Side-chain changes in a minibinder for a clostridial spore coat protein

The target was a spore coat protein from Clostridia, or possibly one domain of it. Its binding site was largely helical, with leucines and isoleucines interspersed among polar and charged residues, and included a loop at the amino terminus. Every structure and binding effect described here was predicted by a model, and none was observed in an experiment.

Target sequence: MQNITDREILNVLLDQHKLGASSLTNMILESTNQYLRNDATSILTKTFQHQKQIHDLMTQKGWYQTQNASQQDISRAQQEMANIQQSAGM

Starting binder sequence: SLRRAMIRVLSIARNSDDPEEVFNRVKEVVERYLEENPDLSDDDRIVIEAAKELLLILKLIVKYPDDPRLRRRFRKMVDLVRARQ

Predicted complex (target, then binder):
């Protein structure tokens, strides 16, 4: 915990907003509760704005490659996940 | 500092399985930081607004405690934080 860098903090926030975008969208499309649907939609709009702001900040700092979405980006995320799980298992 | 506040936020998220506890404790950290730092840099503002967005998701989870989709969303949030350990 003490050695978390600013890059790692931004990555956690970015991951959480990507998860939020997909989860909230699915929840909105499946919900019959209009109050939940309205609350989730309002949050989803902010999720898109914040994800863009985080992404742009990471790009500005050189912490995120902004080339077209690719198998490289997917492979890197899978690699990072595998590394984290191995470290946590130790 | 903002880094220290965010480390505390992540620690809270890692160490609790209760969404209401996480919401209340994270809200306190964010609000105290904002009170102590009225002149945020543009970078710090982006981080804080992103943290406030996560609070909105937690508030939704607390407001609809019986919705199983929101409970799963909270579990995934915690799992992602723990995976980056």

The 85-residue binder met the site with three of its helices. Helix 1 lay against the target's amino-terminal region, helix 3 ran along the target from Leu36 to Lys61 while also touching Leu13, Gln16 and His17, and helix 4 followed the stretch from Asn11 to Met27. Each mutant was made from the working design, the best sequence up to that point, and compared with it. All mutations were in the binder.

Changing Ile46 to Tyr in helix 3 gave a mutant that ranked worse. The isoleucine had rested against target Gln53, Ile54 and Leu57, a largely nonpolar patch suited to a compact, branched side chain. The tyrosine ring may have been too large, but the mutant could not be placed reliably on the target, so its contacts were unknown. Ile46 stayed.

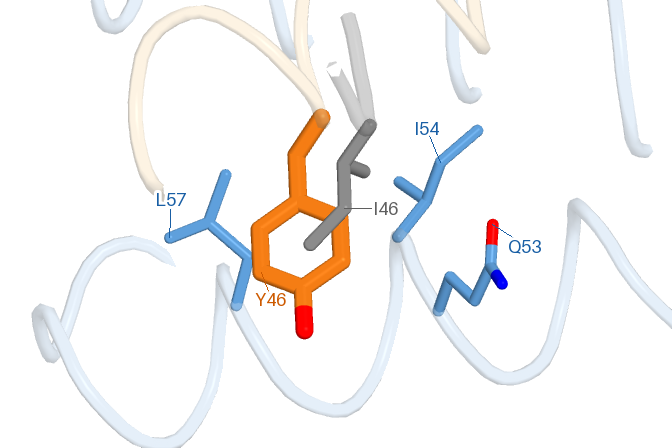
Binder Ile46 to Tyr, with the old side chain in gray, the new one in orange, and target Gln53, Ile54 and Leu57 in blue. Only one of the repeated predictions is pictured each time, with dashes for its possible hydrogen bonds; the text counts only contacts that most of the models share.

With Glu53 to Asn, also in helix 3, computed binding went up sharply. The glutamate had lain among target His17, Lys46, Thr47 and His50, hydrogen bonding to Thr47. Asparagine kept these neighbors and added a hydrogen bond to His17. A short, neutral amide can both donate and accept hydrogen bonds, and was probably easier to bury here than a carboxylate. Elsewhere, binder Ile57 reached target Leu24 and the contacts of helix 4 shifted. This mutant became the working design.

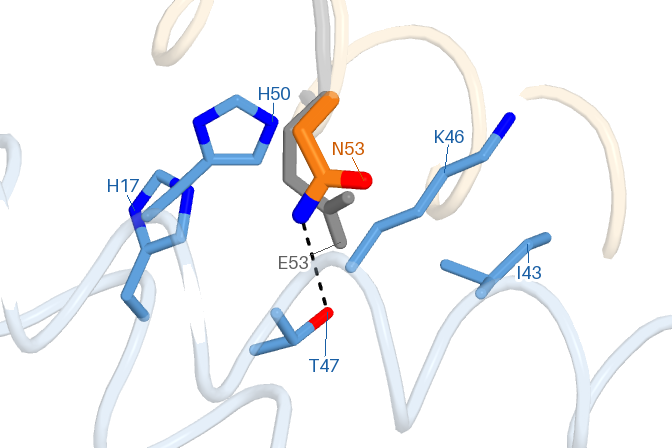
Binder Glu53 to Asn among target His17, Lys46, Thr47 and His50.

A mutant combining Ala50 to Tyr in helix 3 with Leu80 to Arg in helix 4 came out far behind in the prediction. Ala50 had sat against target Leu13 and Ile54, and Leu80 against target Asp15 and Leu19. No dependable arrangement of the new complex emerged. Crowding by the tyrosine or loss of the leucine's nonpolar surface could each have been responsible, and neither mutation was kept.

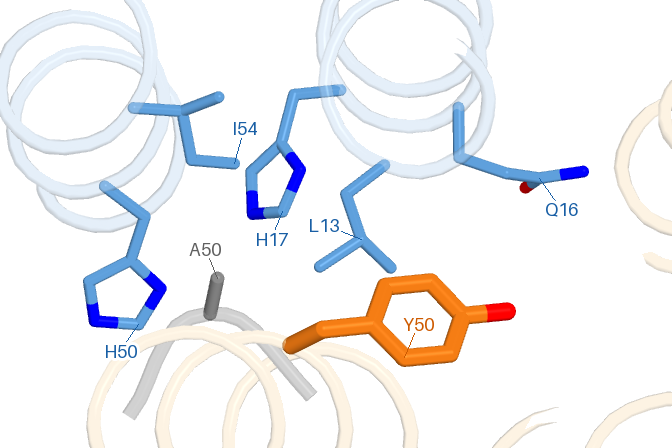
Binder Ala50 to Tyr near target Leu13, Gln16, His17, His50 and Ile54.

Arg84 to Tyr, at the end of helix 4, left computed binding about the same. Both side chains lay against target Asn11 and Val12, and the arginine's salt bridge to target Asp15 gave way to a hydrogen bond. A ring tipped with a hydroxyl apparently served as well as a long chain tipped with a charge. The working design was unchanged.

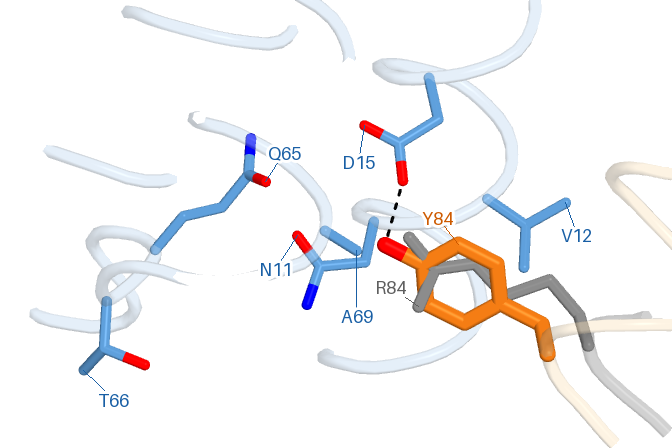
Binder Arg84 to Tyr beside target Asn11, Val12 and Asp15.

Made together, Tyr64 to His in the loop after helix 3 and Lys76 to Arg in helix 4 ranked about level with the working design. Histidine still touched target Leu36 but lost the tyrosine's hydrogen bonds to that residue's backbone and to target Asp39. Arginine covered target Leu19 as lysine had. New contacts, from binder Ile57 to target Ile43 and from binder Arg73 to target Ser23, may have offset the loss. The pair was set aside.

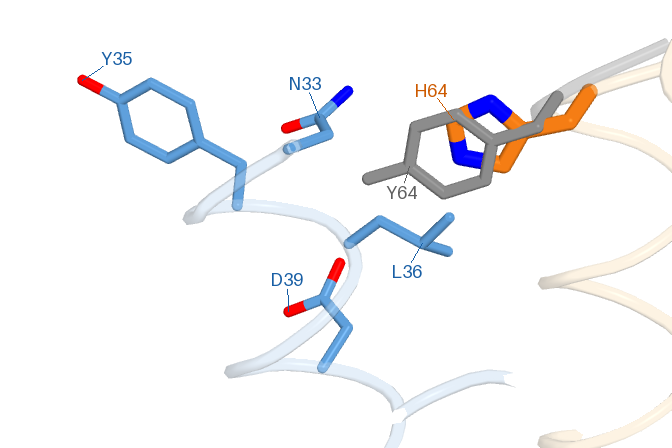
Binder Tyr64 to His with target Asn33, Tyr35, Leu36 and Asp39.

Arg69 to Pro in helix 4 made the design less likely to bind, by the model. The arginine had held target Glu30 through a salt bridge and a hydrogen bond to its backbone, whereas proline found no lasting partner. Proline has little reach and constrains the main chain, and either property could have mattered. The mutation was dropped.

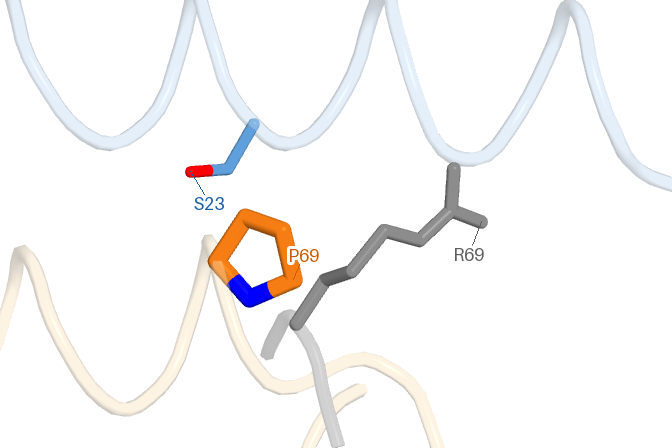
Binder Arg69 to Pro near target Ser23, with the previous binder superimposed on the new pose.

One turn along the same helix, Arg73 to Leu ranked better. The arginine had leaned on target Ser23, Asn26 and Met27 without forming a salt bridge to the target. Leucine settled against target Leu19 and Ser23, so the gain plausibly came from replacing a flexible, charged group with leucine-to-leucine packing. Binder Ile7 and Arg14 also picked up target Met1, although binder Ile57 lost target Leu24. Leu73 joined Asn53 in the working design.

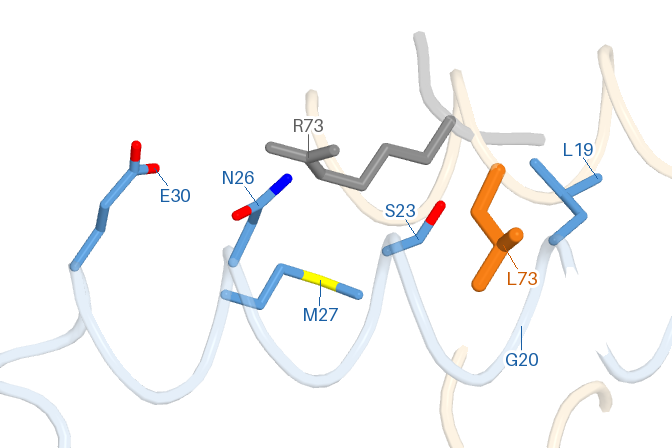
Binder Arg73 to Leu facing target Leu19, Ser23, Asn26 and Met27.

Computed binding went down when Asn53 to Ile was paired with Leu54 to Ile in helix 3. The isoleucine at position 53 occupied the same place as the asparagine but could not hydrogen bond to target His17 or Thr47. Binder position 54 still touched target Gln16 and His17, while helix 1 lost contacts with target Met1. Leaving polar target groups without a partner was a likely cost, though the two mutations were not tested separately. Both were discarded.

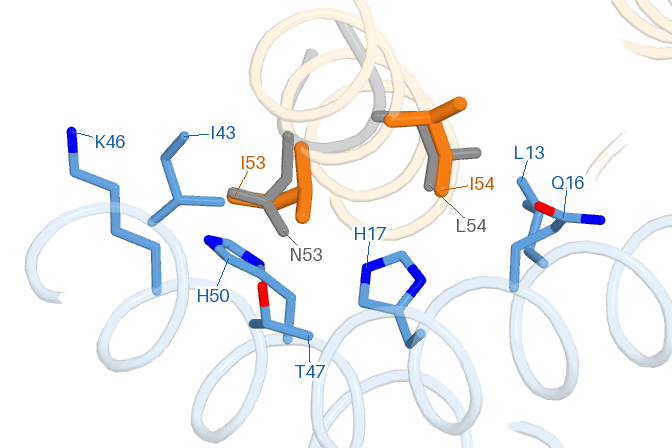
Binder Asn53 to Ile and Leu54 to Ile with target Gln16, His17, Lys46, Thr47 and His50.

Ile7 to Val in helix 1, combined with Asn53 to Ile, ranked far worse. The hydrogen bonds at position 53 were again missing, and the shorter valine only grazed target Ile4 and Ile9, where isoleucine had fitted against target Met1 and Ile4. Binder Arg84 also lost its salt bridge to target Asp15. Weakening separate parts of the interface at once might explain the size of the fall. The working design kept Ile7 and Asn53.

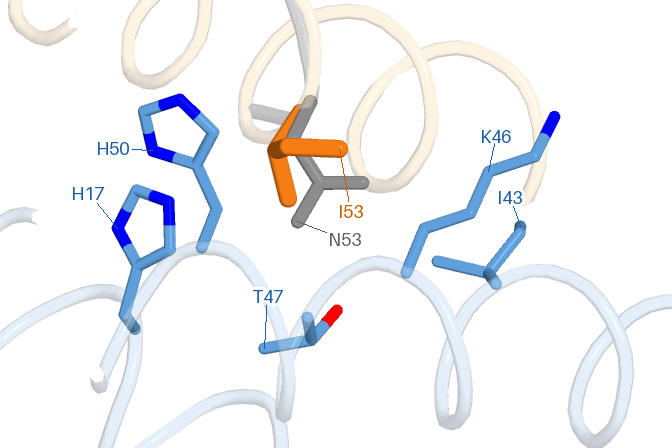
Binder Asn53 to Ile among target His17, Ile43, Lys46, Thr47 and His50.

The mutant with Arg3 to Leu in helix 1 came out behind in the prediction. The arginine had formed a hydrogen bond to the backbone of target Ile4 and a salt bridge with target Asp6. Leucine could make neither and simply lay against target Asp6, Ile9 and Leu10, while binder Met6 lost touch with target Ile9 and Leu13. The new packing seemed not to repay these losses, and Arg3 was retained.

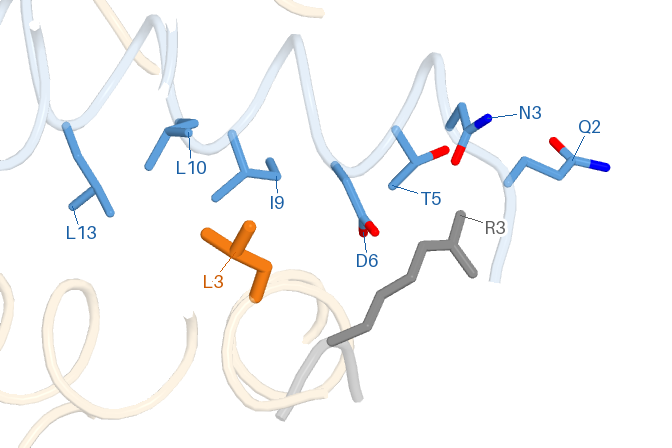
Binder Arg3 to Leu near target Asp6, Ile9, Leu10 and Leu13.

Arg3 to His together with Arg69 to Ile produced no appreciable change in computed binding. Histidine preserved the bond to the backbone of target Ile4 and hydrogen bonded to target Asp6. Isoleucine gave up the salt bridge to target Glu30 but, unlike proline, stayed on the target, against Ser23, Asn26 and Met27. Each may have been an adequate substitute, or a gain at one position may have hidden a loss at the other. Neither was adopted.

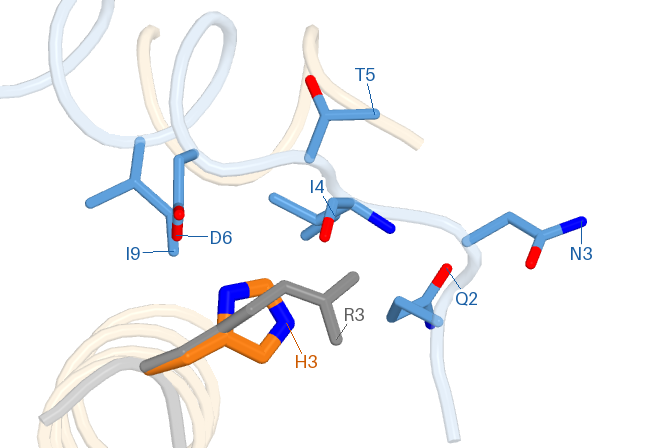
Binder Arg3 to His beside target Ile4, Thr5, Asp6 and Ile9.

After Ile7 to Phe, the design was about as likely to bind as before, by the model. The ring kept contact with target Ile4 and exchanged target Met1 for Gln2. This terminal loop of the target appeared to accommodate a larger nonpolar group without rewarding it, and the isoleucine remained.

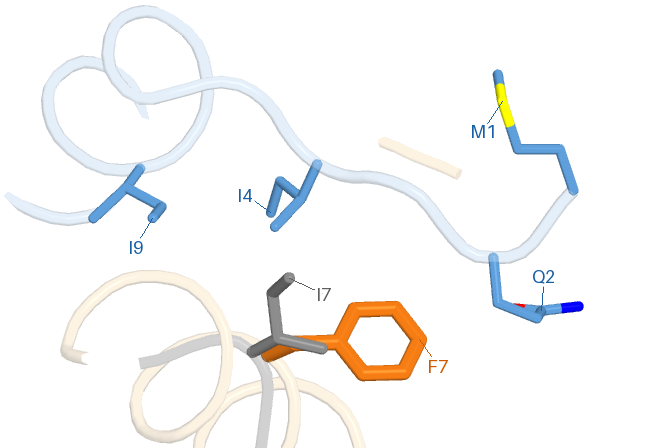
Binder Ile7 to Phe with target Met1, Gln2, Ile4 and Ile9.

Arg14 to Ala in helix 1, made with Arg84 to Tyr, came out ahead in the prediction. Alanine retained little of the arginine's contact with target Met1. The tyrosine now lay against target Ile4, Glu8 and Val12, leaving Asn11 and Asp15, and binder Met77 and Leu80 gained packing on target Gln16 and Val12, respectively. Helix 4 may therefore have sat more snugly. Tyr84 alone had made no difference in an earlier working design and Ala14 was never tried alone, so the credit belonged to the pair. Both were carried forward.

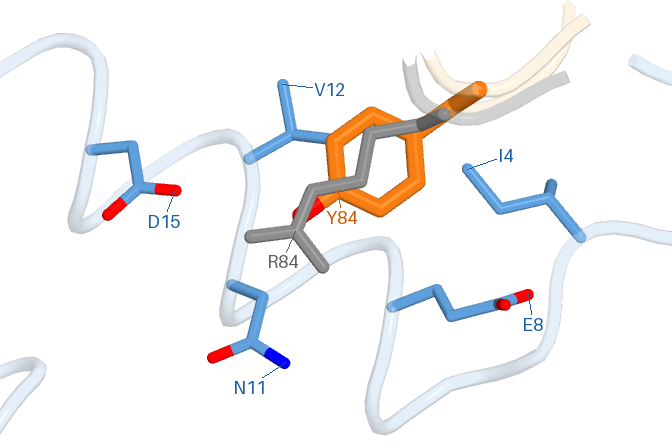
Binder Arg84 to Tyr with target Ile4, Glu8, Asn11, Val12 and Asp15.

Arg3 to Asn ranked about the same as this new working design. Asparagine hydrogen bonded to target Asp6 and the backbone of target Ile4, although binder Tyr84 slipped away from target Ile4 and Glu8. Alongside the histidine and leucine mutants, this suggested that hydrogen bonding mattered more at position 3 than positive charge. Arg3 stayed in place.

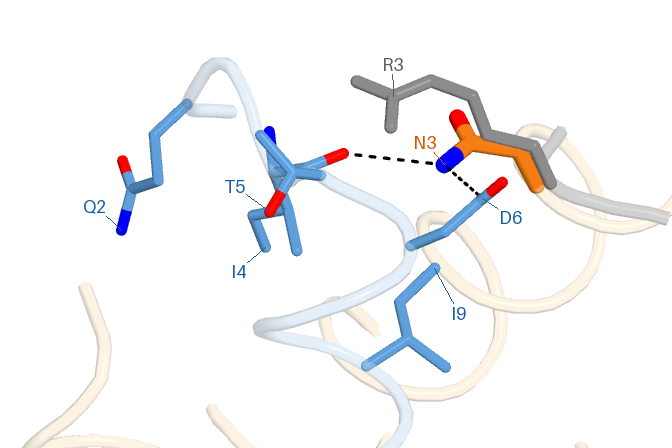
Binder Arg3 to Asn near target Ile4, Asp6 and Ile9.

Computed binding held roughly steady with Ala50 to Gly. The alanine's methyl group had touched target Ile54, whereas glycine only brushed target His17, His50 and Ile54. Binder Val47 gained a contact with target Leu13, perhaps making up for the missing methyl. The mutation was not taken up.

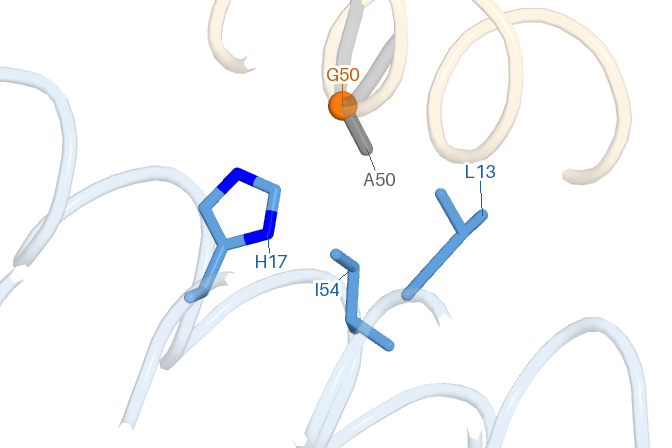
Binder Ala50 to Gly opposite target Leu13, His17 and Ile54.

Lys63 to His, at the end of helix 3, came out even in the prediction. The lysine's salt bridge to target Asp39 disappeared, and histidine scarcely reached that residue. Salt bridges exposed to water often contribute little, which may have been the case here. The working design kept its lysine.

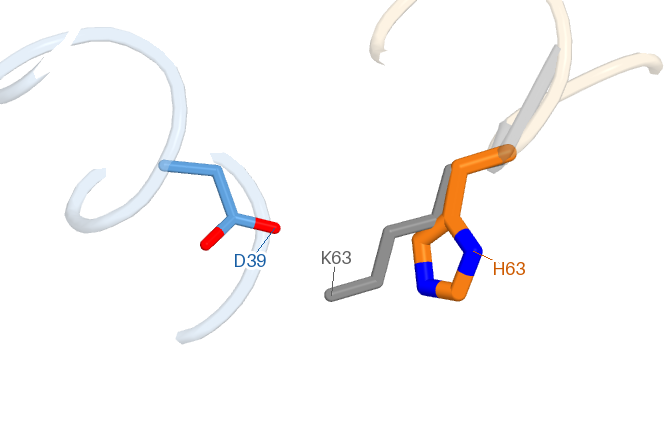
Binder Lys63 to His beside target Asp39.

Val47 to Trp and Leu60 to Tyr, both in helix 3, together ranked worse. The valine had hardly met the target, while tryptophan reached its Asp6, Ile9 and Leu10. Tyrosine kept the leucine's contacts with target Leu36, Ala40 and Ile43, added Leu24, Met27 and Asp39, and hydrogen bonded to the Leu36 backbone. However, binder Asp43 lost its salt bridge to target Lys61, and binder Leu56 and Ile7 parted from target Ile43 and Met1, respectively. The large rings may have made local contacts at the expense of the overall fit, and both were rejected.

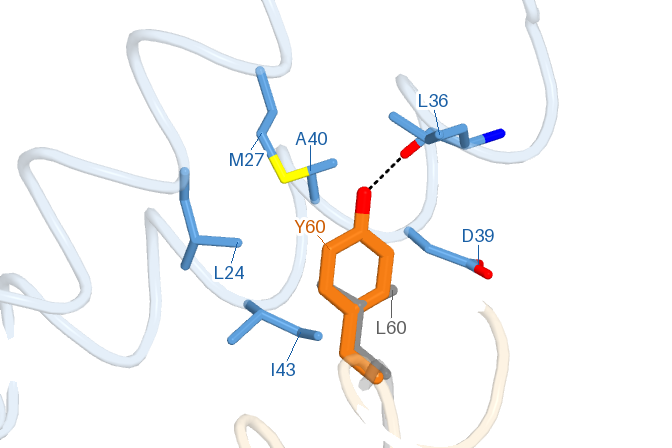
Binder Leu60 to Tyr among target Leu24, Met27, Leu36, Asp39, Ala40 and Ile43.

The best design of the series carried Arg14 to Ala, Glu53 to Asn, Arg73 to Leu and Arg84 to Tyr. It ranked far better than the starting binder, and its interface was predicted with confidence.

Final binder sequence: SLRRAMIRVLSIAANSDDPEEVFNRVKEVVERYLEENPDLSDDDRIVIEAAKNLLLILKLIVKYPDDPRLRRLFRKMVDLVRAYQ

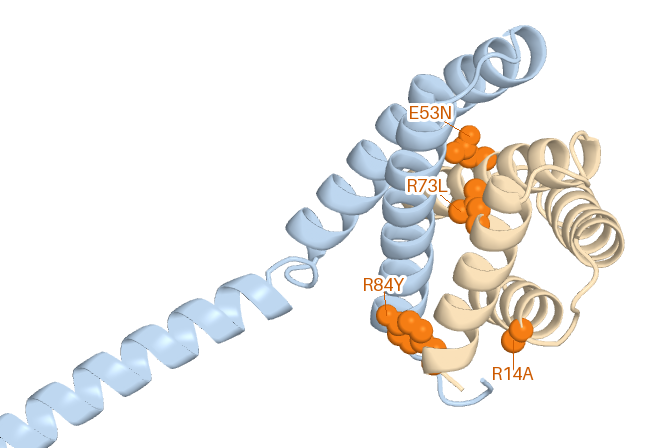
The final complex, with the target in pale blue, the binder in pale orange, and side chains that differ from the start as orange spheres.

Against this target, the predictions favored nonpolar packing along the helices, with hydrogen bonding at particular points. The clearest preference was for a short, neutral amide at binder position 53, paired with target His17 and Thr47. They also favored leucine at 73 against target Leu19, and tyrosine at 84 near target Ile4 and Val12 when accompanied by alanine at 14. Position 3 did best with side chains able to hydrogen bond to target Asp6 and the Ile4 backbone. Binder Ile7, Ile46, Leu54, Leu60 and Leu80 supplied much of the remaining packing, with phenylalanine an acceptable alternative at 7, while the salt bridge from Lys63 appeared dispensable.

The predictions disfavored leucine at 3, tyrosine at 46 and proline at 69. On the less certain evidence of paired mutations, they also argued against a nonpolar residue at 53, a smaller one at 7, arginine at 80, and bulky rings at 47, 50 or 60. Along helix 3, they favored compact side chains that matched the chemistry of their target neighbors.